The target was the flagellar protein FliJ from Leptospirillum ferriphilum: MDGARLEALRKFRLWQQKKAEEGLAQSRQELDMARKRLSDAITGREHGLDALEQEPDSLAWKELCYDYLACQEQRMTDALRQLSASEDVFRDQHRHWMDARNEVEKMDVLIEKDRKIRSGIASYREERRMEDLHSRNAGQGKHT

The starting binder was a nanobody: EVQLVESGGGLVQAGGSLRLSCVASGIFLRSAFLAWYRQPPGNERDWVATIANTRSGEADSVKGRFTVSRDNAKNTLYLQMNSLEPEDTATYYCWDVNRRIWGQGTLVTVSS

Predicted starting complex, target first:
């Protein structure tokens, strides 16, 4: 695979990595949102329990608190399901991103190997040029 | 920052009606536990009415006369007050149970 093909493939792998990064970031955002929903539901339940004592002689107030608490418990159940699903998606996206990153790293290794080969050829050619120049200046450029 | 802003108070004659509004900012009203309280002059704050997720309720003193509702799209809690009596004279407050935050209040004066 020549140097031009290596650079083109590297650009493609970088594009793949960028797309994987976008997917991972979106899945991370969804995971964070799921975590916040669960935290909010837990806090709401705690405050609903505390509120039961605010109007201790009112049956109507207590019934409203229990209605609120039931909704918070349902929100907790739903949030746990969403969290589990978001964790699965995040795990898959993280694996996908790691694979894409590894492919770019492979290309970087191949390109560095190619650069070293080219640099070594250039150094060899320069050494031969200097040897030819040195021999010619010393009157040895036309040996037999 | 969370804020509750009440409006709609004023002077009304006995037997009249008013609708109070509580506009919430910084929170989603749909998931909030909000209550209306009132403080008559020189007295403590008393519970008036509450809407929870699926139910609403009122204190016995206002049952049948006051109705609480909300508009989630406008993030606004309402208190419809009918058949007002001079004893309903008070500053009316919106209160967020979860965050323990009061609004500034809106004064309702009911004259004979």
């Amino acid at each position: 695979m020549d140097g031009a093909r290596l650079e083109a493939l590297r650009k493609f792998r970088l594009w793949q990595q960028k797309k994987a990064e976008e997917g991972l970031a979106q899945s991370r955002q969804e995971l964070d949102m799921a975590r916040k929903r669960l935290s909010d539901a837990i806090t709401g339940r705690e405050h609903g329990l505390d509120a039961l004592e605010q109007e201790p002689d009112s049956l109507a107030w207590k019934e409203l608190c229990y209605d609120y608490l039931a909704c918070q418990e349902q929100r907790m159940t739903d949030a746990l399901r969403q969290l589990s699903a978001s964790e699965d998606v995040f795990r898959d996206q993280h694996r996908h991103w790691m694979d894409a990153r590894n492919e770019v790293e492979k290309m970087d290794v191949l390109i560095e190997k190619d650069r070293k080969i080219r640099s070594g050829i250039a150094s060899y050619r320069e050494e031969r040029r200097m040897e030819d120049l040195h021999s010619r200046n010393a009157g040895q450029g036309k040996h037999t | 920052e969370v804020q509750l802003v009440e409006s709609g108070g004023g002077l009304v004659q006995a037997g009249g009606s008013l609708r109070l509004s509580c506009v919430a900012s910084g929170i989603f009203l749909r998931s909030a536990f909000l209550a209306w309280y009132r403080q008559p002059p020189g007295n403590e704050r008393d519970w008036v009415a509450t809407i929870a997720n699926t139910r609403s309720g009122e204190a016995d003193s206002v049952k049948g006369r006051f109705t609480v509702s909300r508009d989630n799209a406008k993030n606004t809690l309402y208190l419809q007050m009918n058949s007002l009596e001079p004893e309903d004279t008070a500053t009316y407050y919106c209160w967020d149970v979860n965050r323990r935050i009061w609004g500034q209040g809106t004064l309702v004066t009911v004259s004979s």

The site was a mostly helical stretch of FliJ, from His47 to Arg75, with a short loop around Glu55. Residues are numbered sequentially along each chain, not by an antibody scheme. The target's Trp61, Leu64, Cys65 and Tyr68 formed a largely hydrophobic patch, met by the binder's Phe33 and Ala35 in CDR1, Trp47 in the framework and Thr50 in CDR2. Around it, polar binder residues reached the target's His47, Asp50, Gln54, Glu55, Glu63 and Asp67.

Every structure and binding outcome here was computed, with no experimental measurement behind it.

## Candidate 1: positions 52 and 99

The first mutations were p.Ala52Val in CDR2 and p.Arg99Leu in CDR3. Ala52 had only grazed the target's Leu64, Asp67 and Tyr68, and Arg99 its His47. Following these mutations, the complex showed improved predicted binding, and both were carried forward.

Val52 packed against the residues alanine had barely reached, while Leu99 made no lasting contact. The branched side chain plausibly filled spare room, though the two effects were not separated.

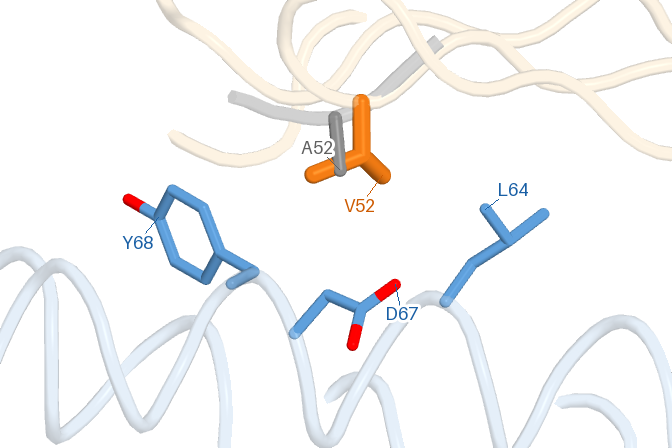
The p.Ala52Val mutation beside the target's Leu64, Asp67 and Tyr68, with the old side chain gray, the new one orange and target residues blue. Here and below, any dashes link polar atoms that lie close in one sampled model; the text counts only contacts that most of the models share.

## Candidate 2: positions 33 and 52

Next came p.Phe33Pro and p.Val52Ser. Phe33 had rested on the target's Ala51, Trp61, Cys65 and Tyr68, and Val52 on its Leu64, Asp67 and Tyr68. If these mutations were made, the model said, the binder would bind far worse.

Pro33 kept only the target's Tyr68, and Ser52 just brushed its Leu64. Shrinking both side chains probably left the hydrophobic patch poorly covered.

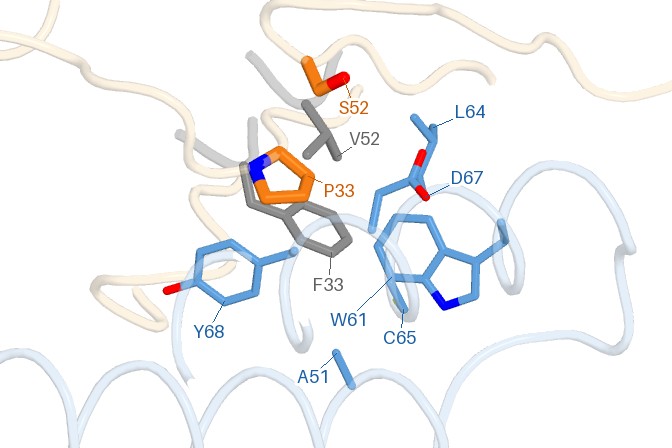
Mutations p.Phe33Pro and p.Val52Ser near the target's Trp61, Leu64, Cys65 and Tyr68.

## Candidate 3: positions 52 and 57

In CDR2, p.Val52Gly removed the side chain lying on the target's Leu64, Asp67 and Tyr68, and p.Gly57Asp replaced a glycine that skimmed its Leu64. With these mutations, the binder was expected to bind much less tightly.

No reliable pose emerged. Lost packing, or a negative charge beside leucine on an acidic helix, could have been responsible.

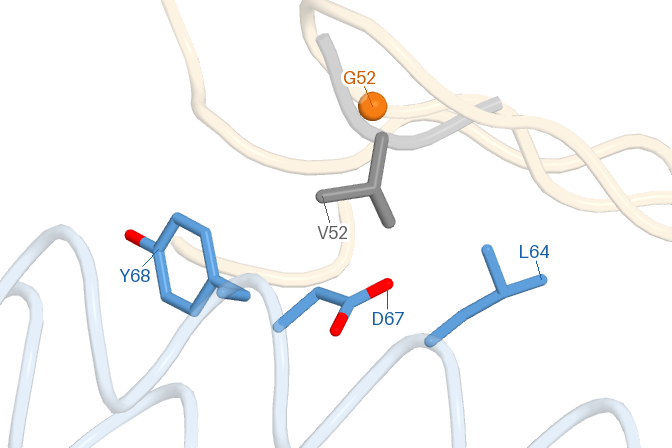
The p.Val52Gly variant laid onto the earlier pose, with the target's Leu64, Asp67 and Tyr68.

## Candidate 4: positions 57 and 100

This candidate paired p.Gly57Phe with p.Arg100Lys. Gly57 had barely met the target's Leu64, while Arg100 in CDR3 had leaned on its His47 and formed a salt bridge with its Asp50. The likely effect was that binding got much weaker.

The complex could not be modelled with confidence. Lysine preserved the charge, so crowding by phenylalanine was a tempting explanation, but an untested one.

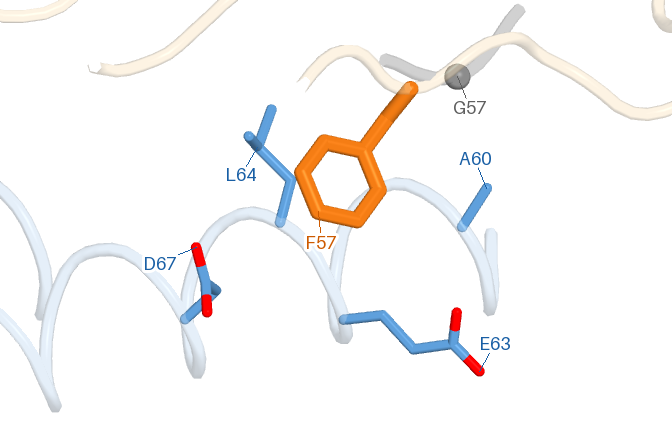
The p.Gly57Phe mutation near the target's Ala60, Glu63, Leu64 and Asp67.

## Candidate 5: positions 52 and 57

Here p.Val52Ala restored the original residue facing the target's Leu64, Asp67 and Tyr68, and p.Gly57Ser added a small side chain at the edge of its Leu64. Following these mutations, the modelled complex showed impaired binding.

Ala52 still packed on the target's Leu64 and Tyr68 but lost its Asp67, and Ser57 settled against that same leucine. The binder's Phe33 also left the target's Trp61. The result fitted a preference for valine at 52, although serine may have contributed.

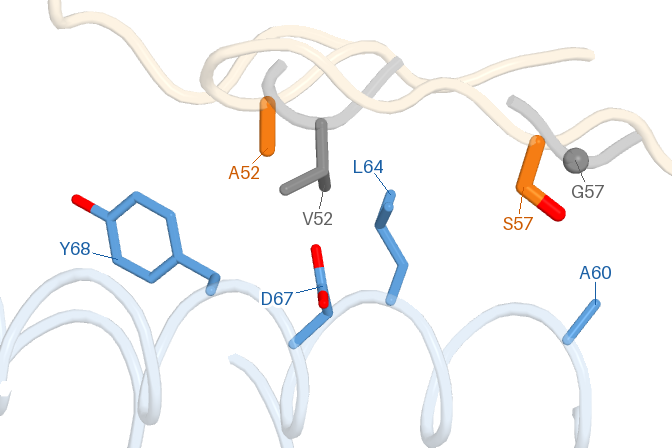
Mutations p.Val52Ala and p.Gly57Ser with the target's Ala60, Leu64, Asp67 and Tyr68.

## Candidate 6: positions 33 and 50

The mutation p.Phe33Tyr added a hydroxyl to the ring contacting the target's Ala51, Trp61, Cys65 and Tyr68, while p.Thr50Ser took a methyl from a residue on its Trp61 and Leu64. If both were made, the binder was predicted to bind far worse.

There was no trustworthy pose to inspect. Both mutations made a hydrophobic contact more polar, which may have mattered despite their conservative look.

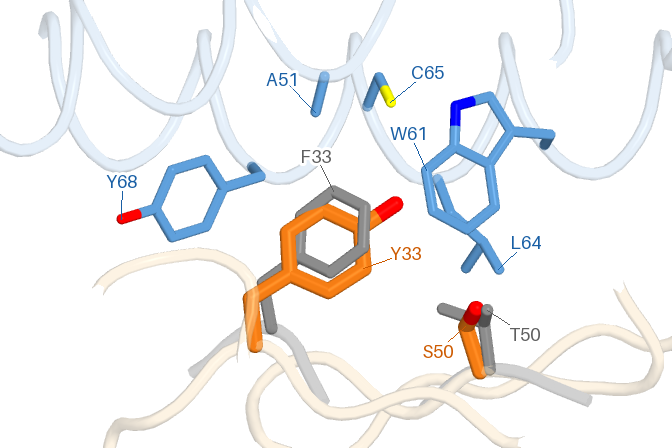
Mutations p.Phe33Tyr and p.Thr50Ser with the target's Ala51, Trp61, Leu64, Cys65 and Tyr68.

## Candidate 7: positions 33 and 98

This time p.Phe33Pro came with p.Asn98Ser. Phe33 had covered the hydrophobic patch, and Asn98 in CDR3 had hydrogen-bonded to the target's His47. With this pair, the binder was expected to bind far less tightly.

The model found no convincing placement. Proline at 33 had now appeared in two poor candidates, casting suspicion on the loss of the ring without clearing the shorter serine.

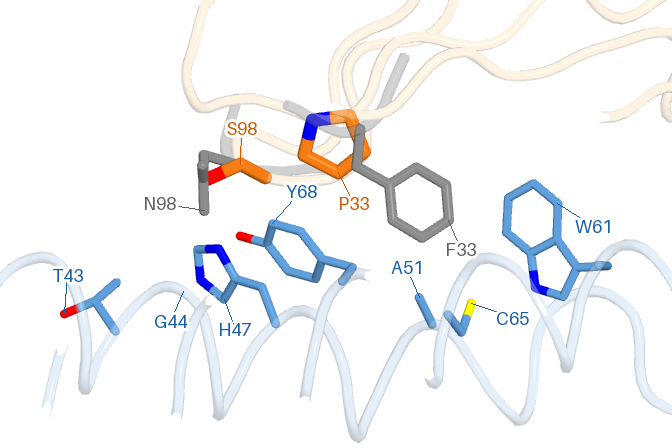
Mutations p.Phe33Pro and p.Asn98Ser near the target's His47, Ala51, Trp61, Cys65 and Tyr68.

## Candidate 8: positions 33 and 53

The mutation p.Phe33Asn put an amide where the ring had met the target's Ala51, Trp61, Cys65 and Tyr68, and p.Asn53Gly removed a CDR2 side chain that grazed its Cys71. The likely effect was that binding became far weaker.

The pose was uncertain. A small polar group probably suited the patch poorly, and glycine may also have loosened the loop.

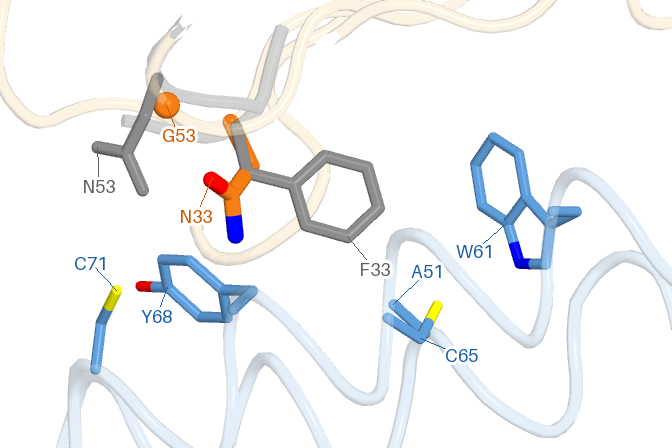
The p.Phe33Asn and p.Asn53Gly variant laid onto the earlier pose, with the target's Trp61, Cys65, Tyr68 and Cys71.

## Candidate 9: positions 97 and 98

Both p.Val97Ile and p.Asn98Pro fell in CDR3. Val97 had packed on the target's His47 and Tyr68, and Asn98 had hydrogen-bonded to that histidine. Following these mutations, the complex showed severely impaired predicted binding.

Ile97 lay against the target's Trp61, while Pro98 packed on its His47 and Tyr68 and made a backbone hydrogen bond to the histidine. The binder's Phe33 lost the target's Trp61, and its Tyr37 lost a hydrogen bond to the target's Gln54. Proline may have distorted the loop, but the contacts hardly explained so large a drop.

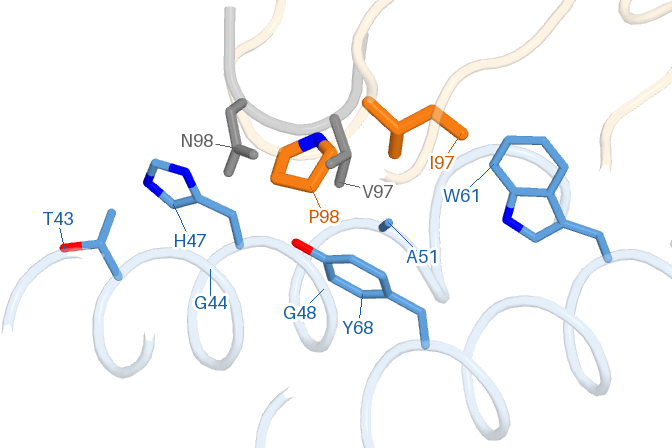
Mutations p.Asn98Pro and p.Val97Ile near the target's His47, Ala51, Trp61 and Tyr68.

## Candidate 10: positions 52 and 95

This candidate combined p.Val52Ile with p.Trp95Asn. Val52 had contacted the target's Leu64, Asp67 and Tyr68, and Trp95 in CDR3 its Gln54 and Trp61. If these were made, the binder would bind worse, according to the prediction.

Ile52 reached only the target's Tyr68 despite being larger. Asn95 hydrogen-bonded to the target's Gln54 but gave up the tryptophan's packing, so the new bond apparently did not repay the lost surface.

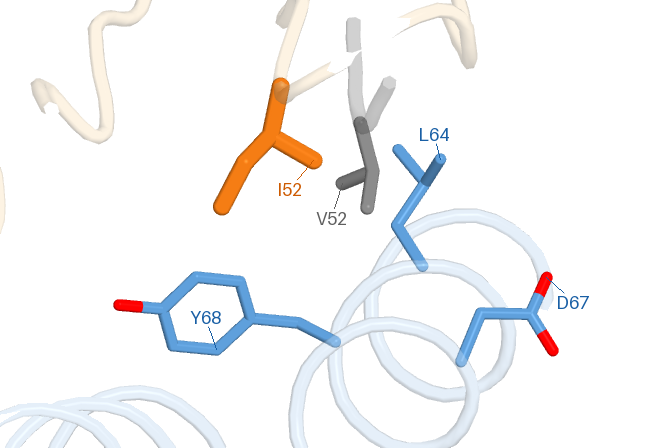
The p.Val52Ile mutation beside the target's Leu64, Asp67 and Tyr68.

## Candidate 11: positions 33 and 98

Charges arrived with p.Phe33Asp, replacing the ring on the hydrophobic patch, and p.Asn98Lys, replacing the hydrogen-bond partner of the target's His47. With them, the binder was expected to bind much less tightly.

No dependable pose was found. Burying a carboxylate against nonpolar residues is costly and offered one explanation, though lysine could have added to the damage.

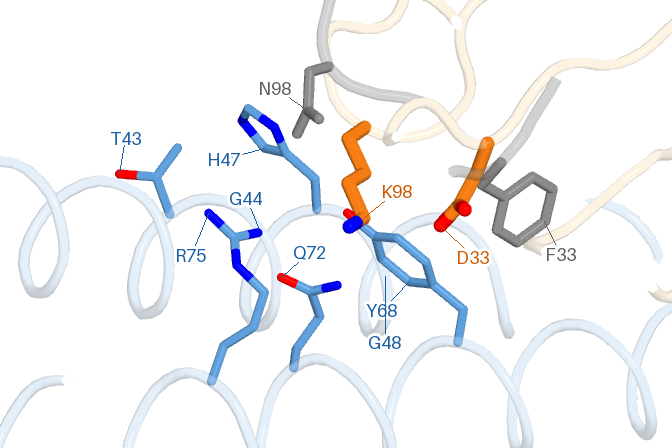
The p.Asn98Lys and p.Phe33Asp variant laid onto the earlier pose, with the target's His47, Gly48, Tyr68 and Gln72.

## Candidate 12: positions 33 and 57

The mutation p.Phe33Trp enlarged the ring facing the target's Ala51, Trp61, Cys65 and Tyr68, and p.Gly57Ala added a methyl where glycine had skimmed its Leu64. The likely effect was that binding got stronger, and this became the best design so far.

Trp33 gained the target's Gly48 and lost its Trp61, while Ala57 packed on its Leu64. The binder's Trp95 and Val97 backbone hydrogen-bonded to the target's Gln54, which the binder's Tyr37 released. Added nonpolar surface probably helped, but neither mutation could be credited alone.

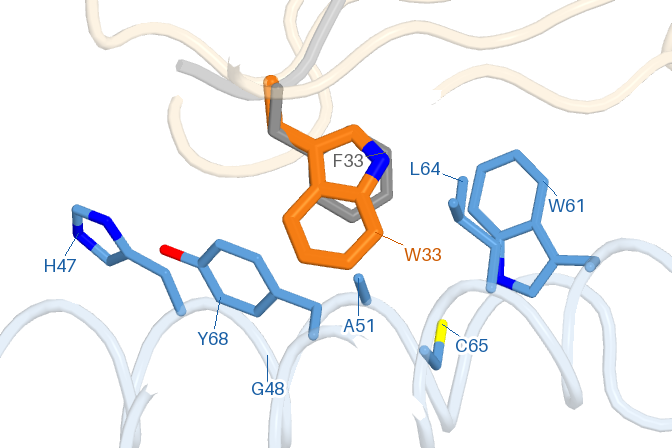
The p.Phe33Trp mutation, with the old binder laid onto the new pose, near the target's Gly48, Ala51, Trp61, Cys65 and Tyr68.

## Candidate 13: positions 33 and 52

Next were p.Trp33Ile and p.Val52Arg. Trp33 had spanned the target's Gly48, Ala51, Cys65 and Tyr68, and Val52 had touched its Leu64 and Tyr68. Following these mutations, the modelled complex showed greatly impaired binding.

The binder shifted position. Ile33 retained only the target's Cys65 and Tyr68, and Arg52 lay against its Asp67 and Tyr68 without forming a salt bridge. Isoleucine probably lacked the reach of a ring, and arginine may have been too long for its space.

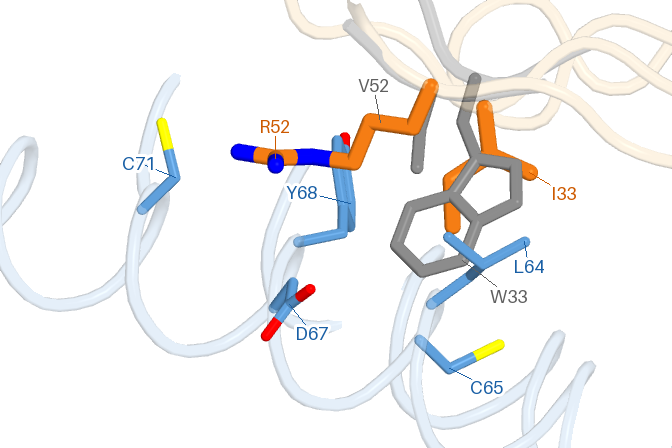
Mutations p.Trp33Ile and p.Val52Arg, with the old binder laid onto the new pose, near the target's Leu64, Cys65, Asp67 and Tyr68.

## Candidate 14: positions 53 and 56

In CDR2, p.Asn53Glu replaced a residue that brushed the target's Tyr68 and Gln72, and p.Ser56Thr one that brushed its Leu64. If both were made, the binder was predicted to bind better, so both were kept.

The binder's Glu53 packed on the target's Tyr68 and formed a salt bridge with its Arg75, while Thr56 remained marginal. The binder's Trp33 also picked up the target's His47 and Leu64. The new charge pair was the most plausible cause, though it was not tested alone.

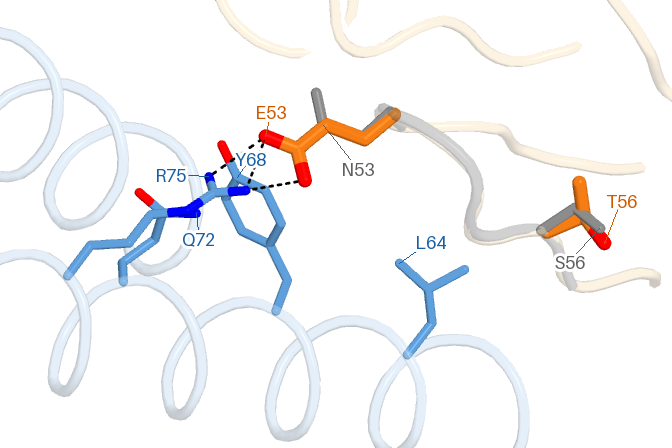
Mutations p.Asn53Glu and p.Ser56Thr with the target's Leu64, Tyr68, Gln72 and Arg75.

## Candidate 15: positions 33 and 55

This candidate carried p.Trp33Met and p.Arg55Thr. Trp33 had contacted the target's His47, Gly48, Ala51, Leu64, Cys65 and Tyr68. Arg55 in CDR2 had lain along the target's Leu64, Tyr68 and Cys71, with a salt bridge to its Asp67. With these mutations, the binder was expected to bind less tightly.

Met33 kept just the target's Ala51 and Tyr68, and Thr55 just its Leu64. Reduced coverage of the patch was a likely reason, perhaps compounded by the missing salt bridge.

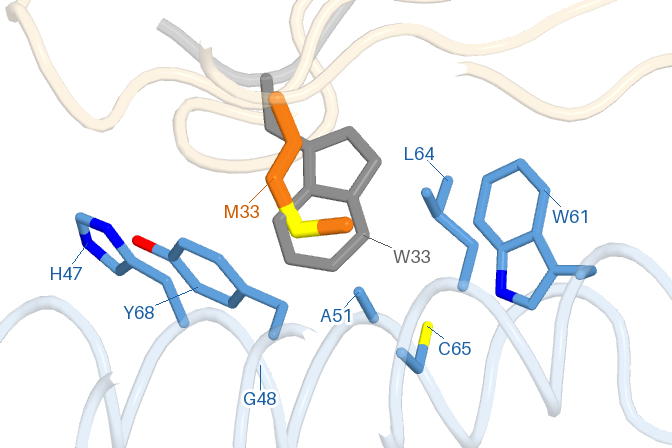
The p.Trp33Met mutation near the target's His47, Gly48, Ala51, Leu64, Cys65 and Tyr68.

## Candidate 16: positions 28 and 33

In CDR1, p.Phe28Ile changed a residue with no stable target contact, and p.Trp33Phe restored the original ring where tryptophan had stretched from the target's His47 to its Tyr68. The likely effect was that binding got neither appreciably stronger nor weaker, and the best design so far stood.

Ile28 stayed clear of the target, and Phe33 kept all of tryptophan's partners except the target's Leu64. Either ring seemed to serve, even though the binder's Arg55 lost its salt bridge here.

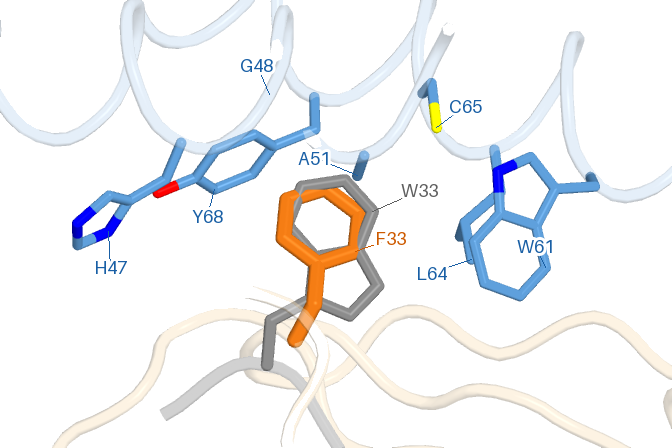
The p.Trp33Phe mutation near the target's His47, Gly48, Ala51, Leu64, Cys65 and Tyr68.

## Candidate 17: positions 55 and 97

The mutation p.Arg55His replaced the residue that paired with the target's Asp67 and lay on its Leu64, Tyr68 and Cys71. Alongside it, p.Val97Thr altered one that packed on the target's Ala51 and Trp61 and bonded through its backbone to the target's Gln54. Following these mutations, the complex showed essentially unchanged predicted binding, and neither was kept.

His55 touched only the target's Tyr68, while Thr97, shaped like valine, preserved the old contacts. New hydrogen bonds from the binder's Ser31 and Glu53, to the target's His47 and Tyr68 respectively, may have offset the lost salt bridge.

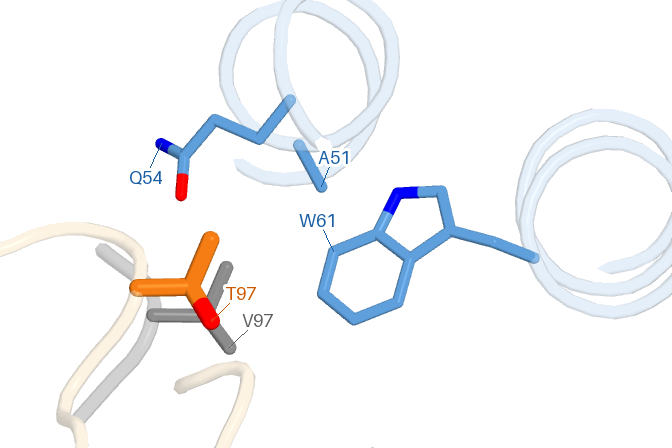
The p.Val97Thr mutation with the target's Ala51, Gln54 and Trp61.

## Candidate 18: positions 53 and 100

Here p.Glu53Ile removed the acid that lay on the target's Tyr68 and paired with its Arg75. It came with p.Arg100Lys, where arginine had paired with the target's Asp50 and packed on its Gln54. If these were made, the binder was predicted to bind worse.

Ile53 barely reached the target's Tyr68, while Lys100 kept its salt bridge but not the packing. The binder's Tyr37 also let go of the target's Glu55. Losing the link to the target's Arg75 probably mattered, though lysine was not cleared.

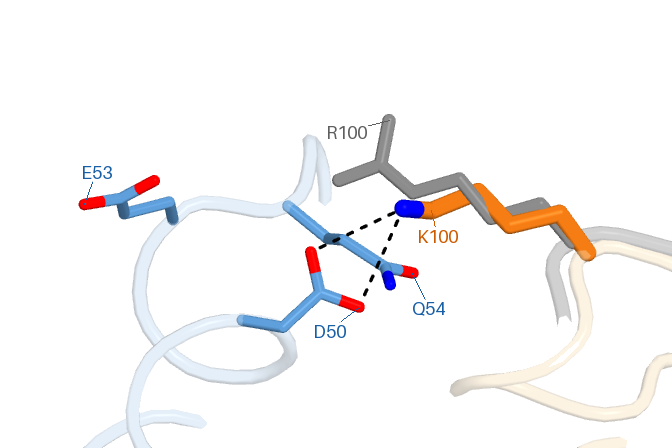
The p.Arg100Lys mutation with the target's Asp50, Glu53 and Gln54.

## The overall best design

Candidate 14 was the best overall, carrying p.Phe33Trp, p.Ala52Val, p.Asn53Glu, p.Ser56Thr, p.Gly57Ala and p.Arg99Leu. It was predicted to bind far better than the starting nanobody, with moderate confidence in its interface.

Its sequence was: EVQLVESGGGLVQAGGSLRLSCVASGIFLRSAWLAWYRQPPGNERDWVATIVETRTAEADSVKGRFTVSRDNAKNTLYLQMNSLEPEDTATYYCWDVNLRIWGQGTLVTVSS

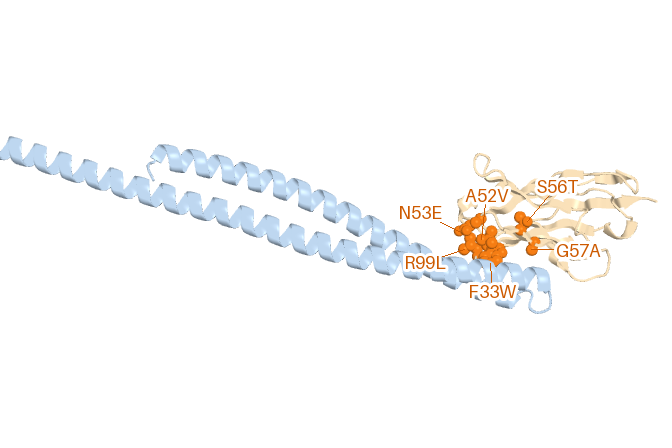
The whole final complex, with the target pale blue, the binder pale orange and side chains that differ from the start as orange spheres.

## What this target wanted from a binder

The predictions favored tryptophan or phenylalanine at binder position 33, covering the target's Gly48, Ala51, Cys65 and Tyr68. Nearby, they favored compact nonpolar residues: valine at 52 against the target's Tyr68, and alanine at 57 against its Leu64. The binder's Trp47, Thr50 and Val97 covered the target's Trp61, with threonine apparently acceptable at 97.

At the rim, the favored design placed glutamate at 53 opposite the target's Arg75 and arginine at 100 opposite its Asp50. The binder's Tyr37, Trp95 and Asn98 hydrogen-bonded to the target's Glu55, Gln54 and His47, respectively. The salt bridge from the binder's Arg55 to the target's Asp67 appeared dispensable.

The predictions disfavored candidates with nonaromatic residues or tyrosine at 33, anything tried in place of valine at 52, bulk or negative charge at 57, or replacements for Trp95, Asn98 or Arg100. Because mutations always came in pairs, these were patterns across candidates, with the most support at positions 33 and 52.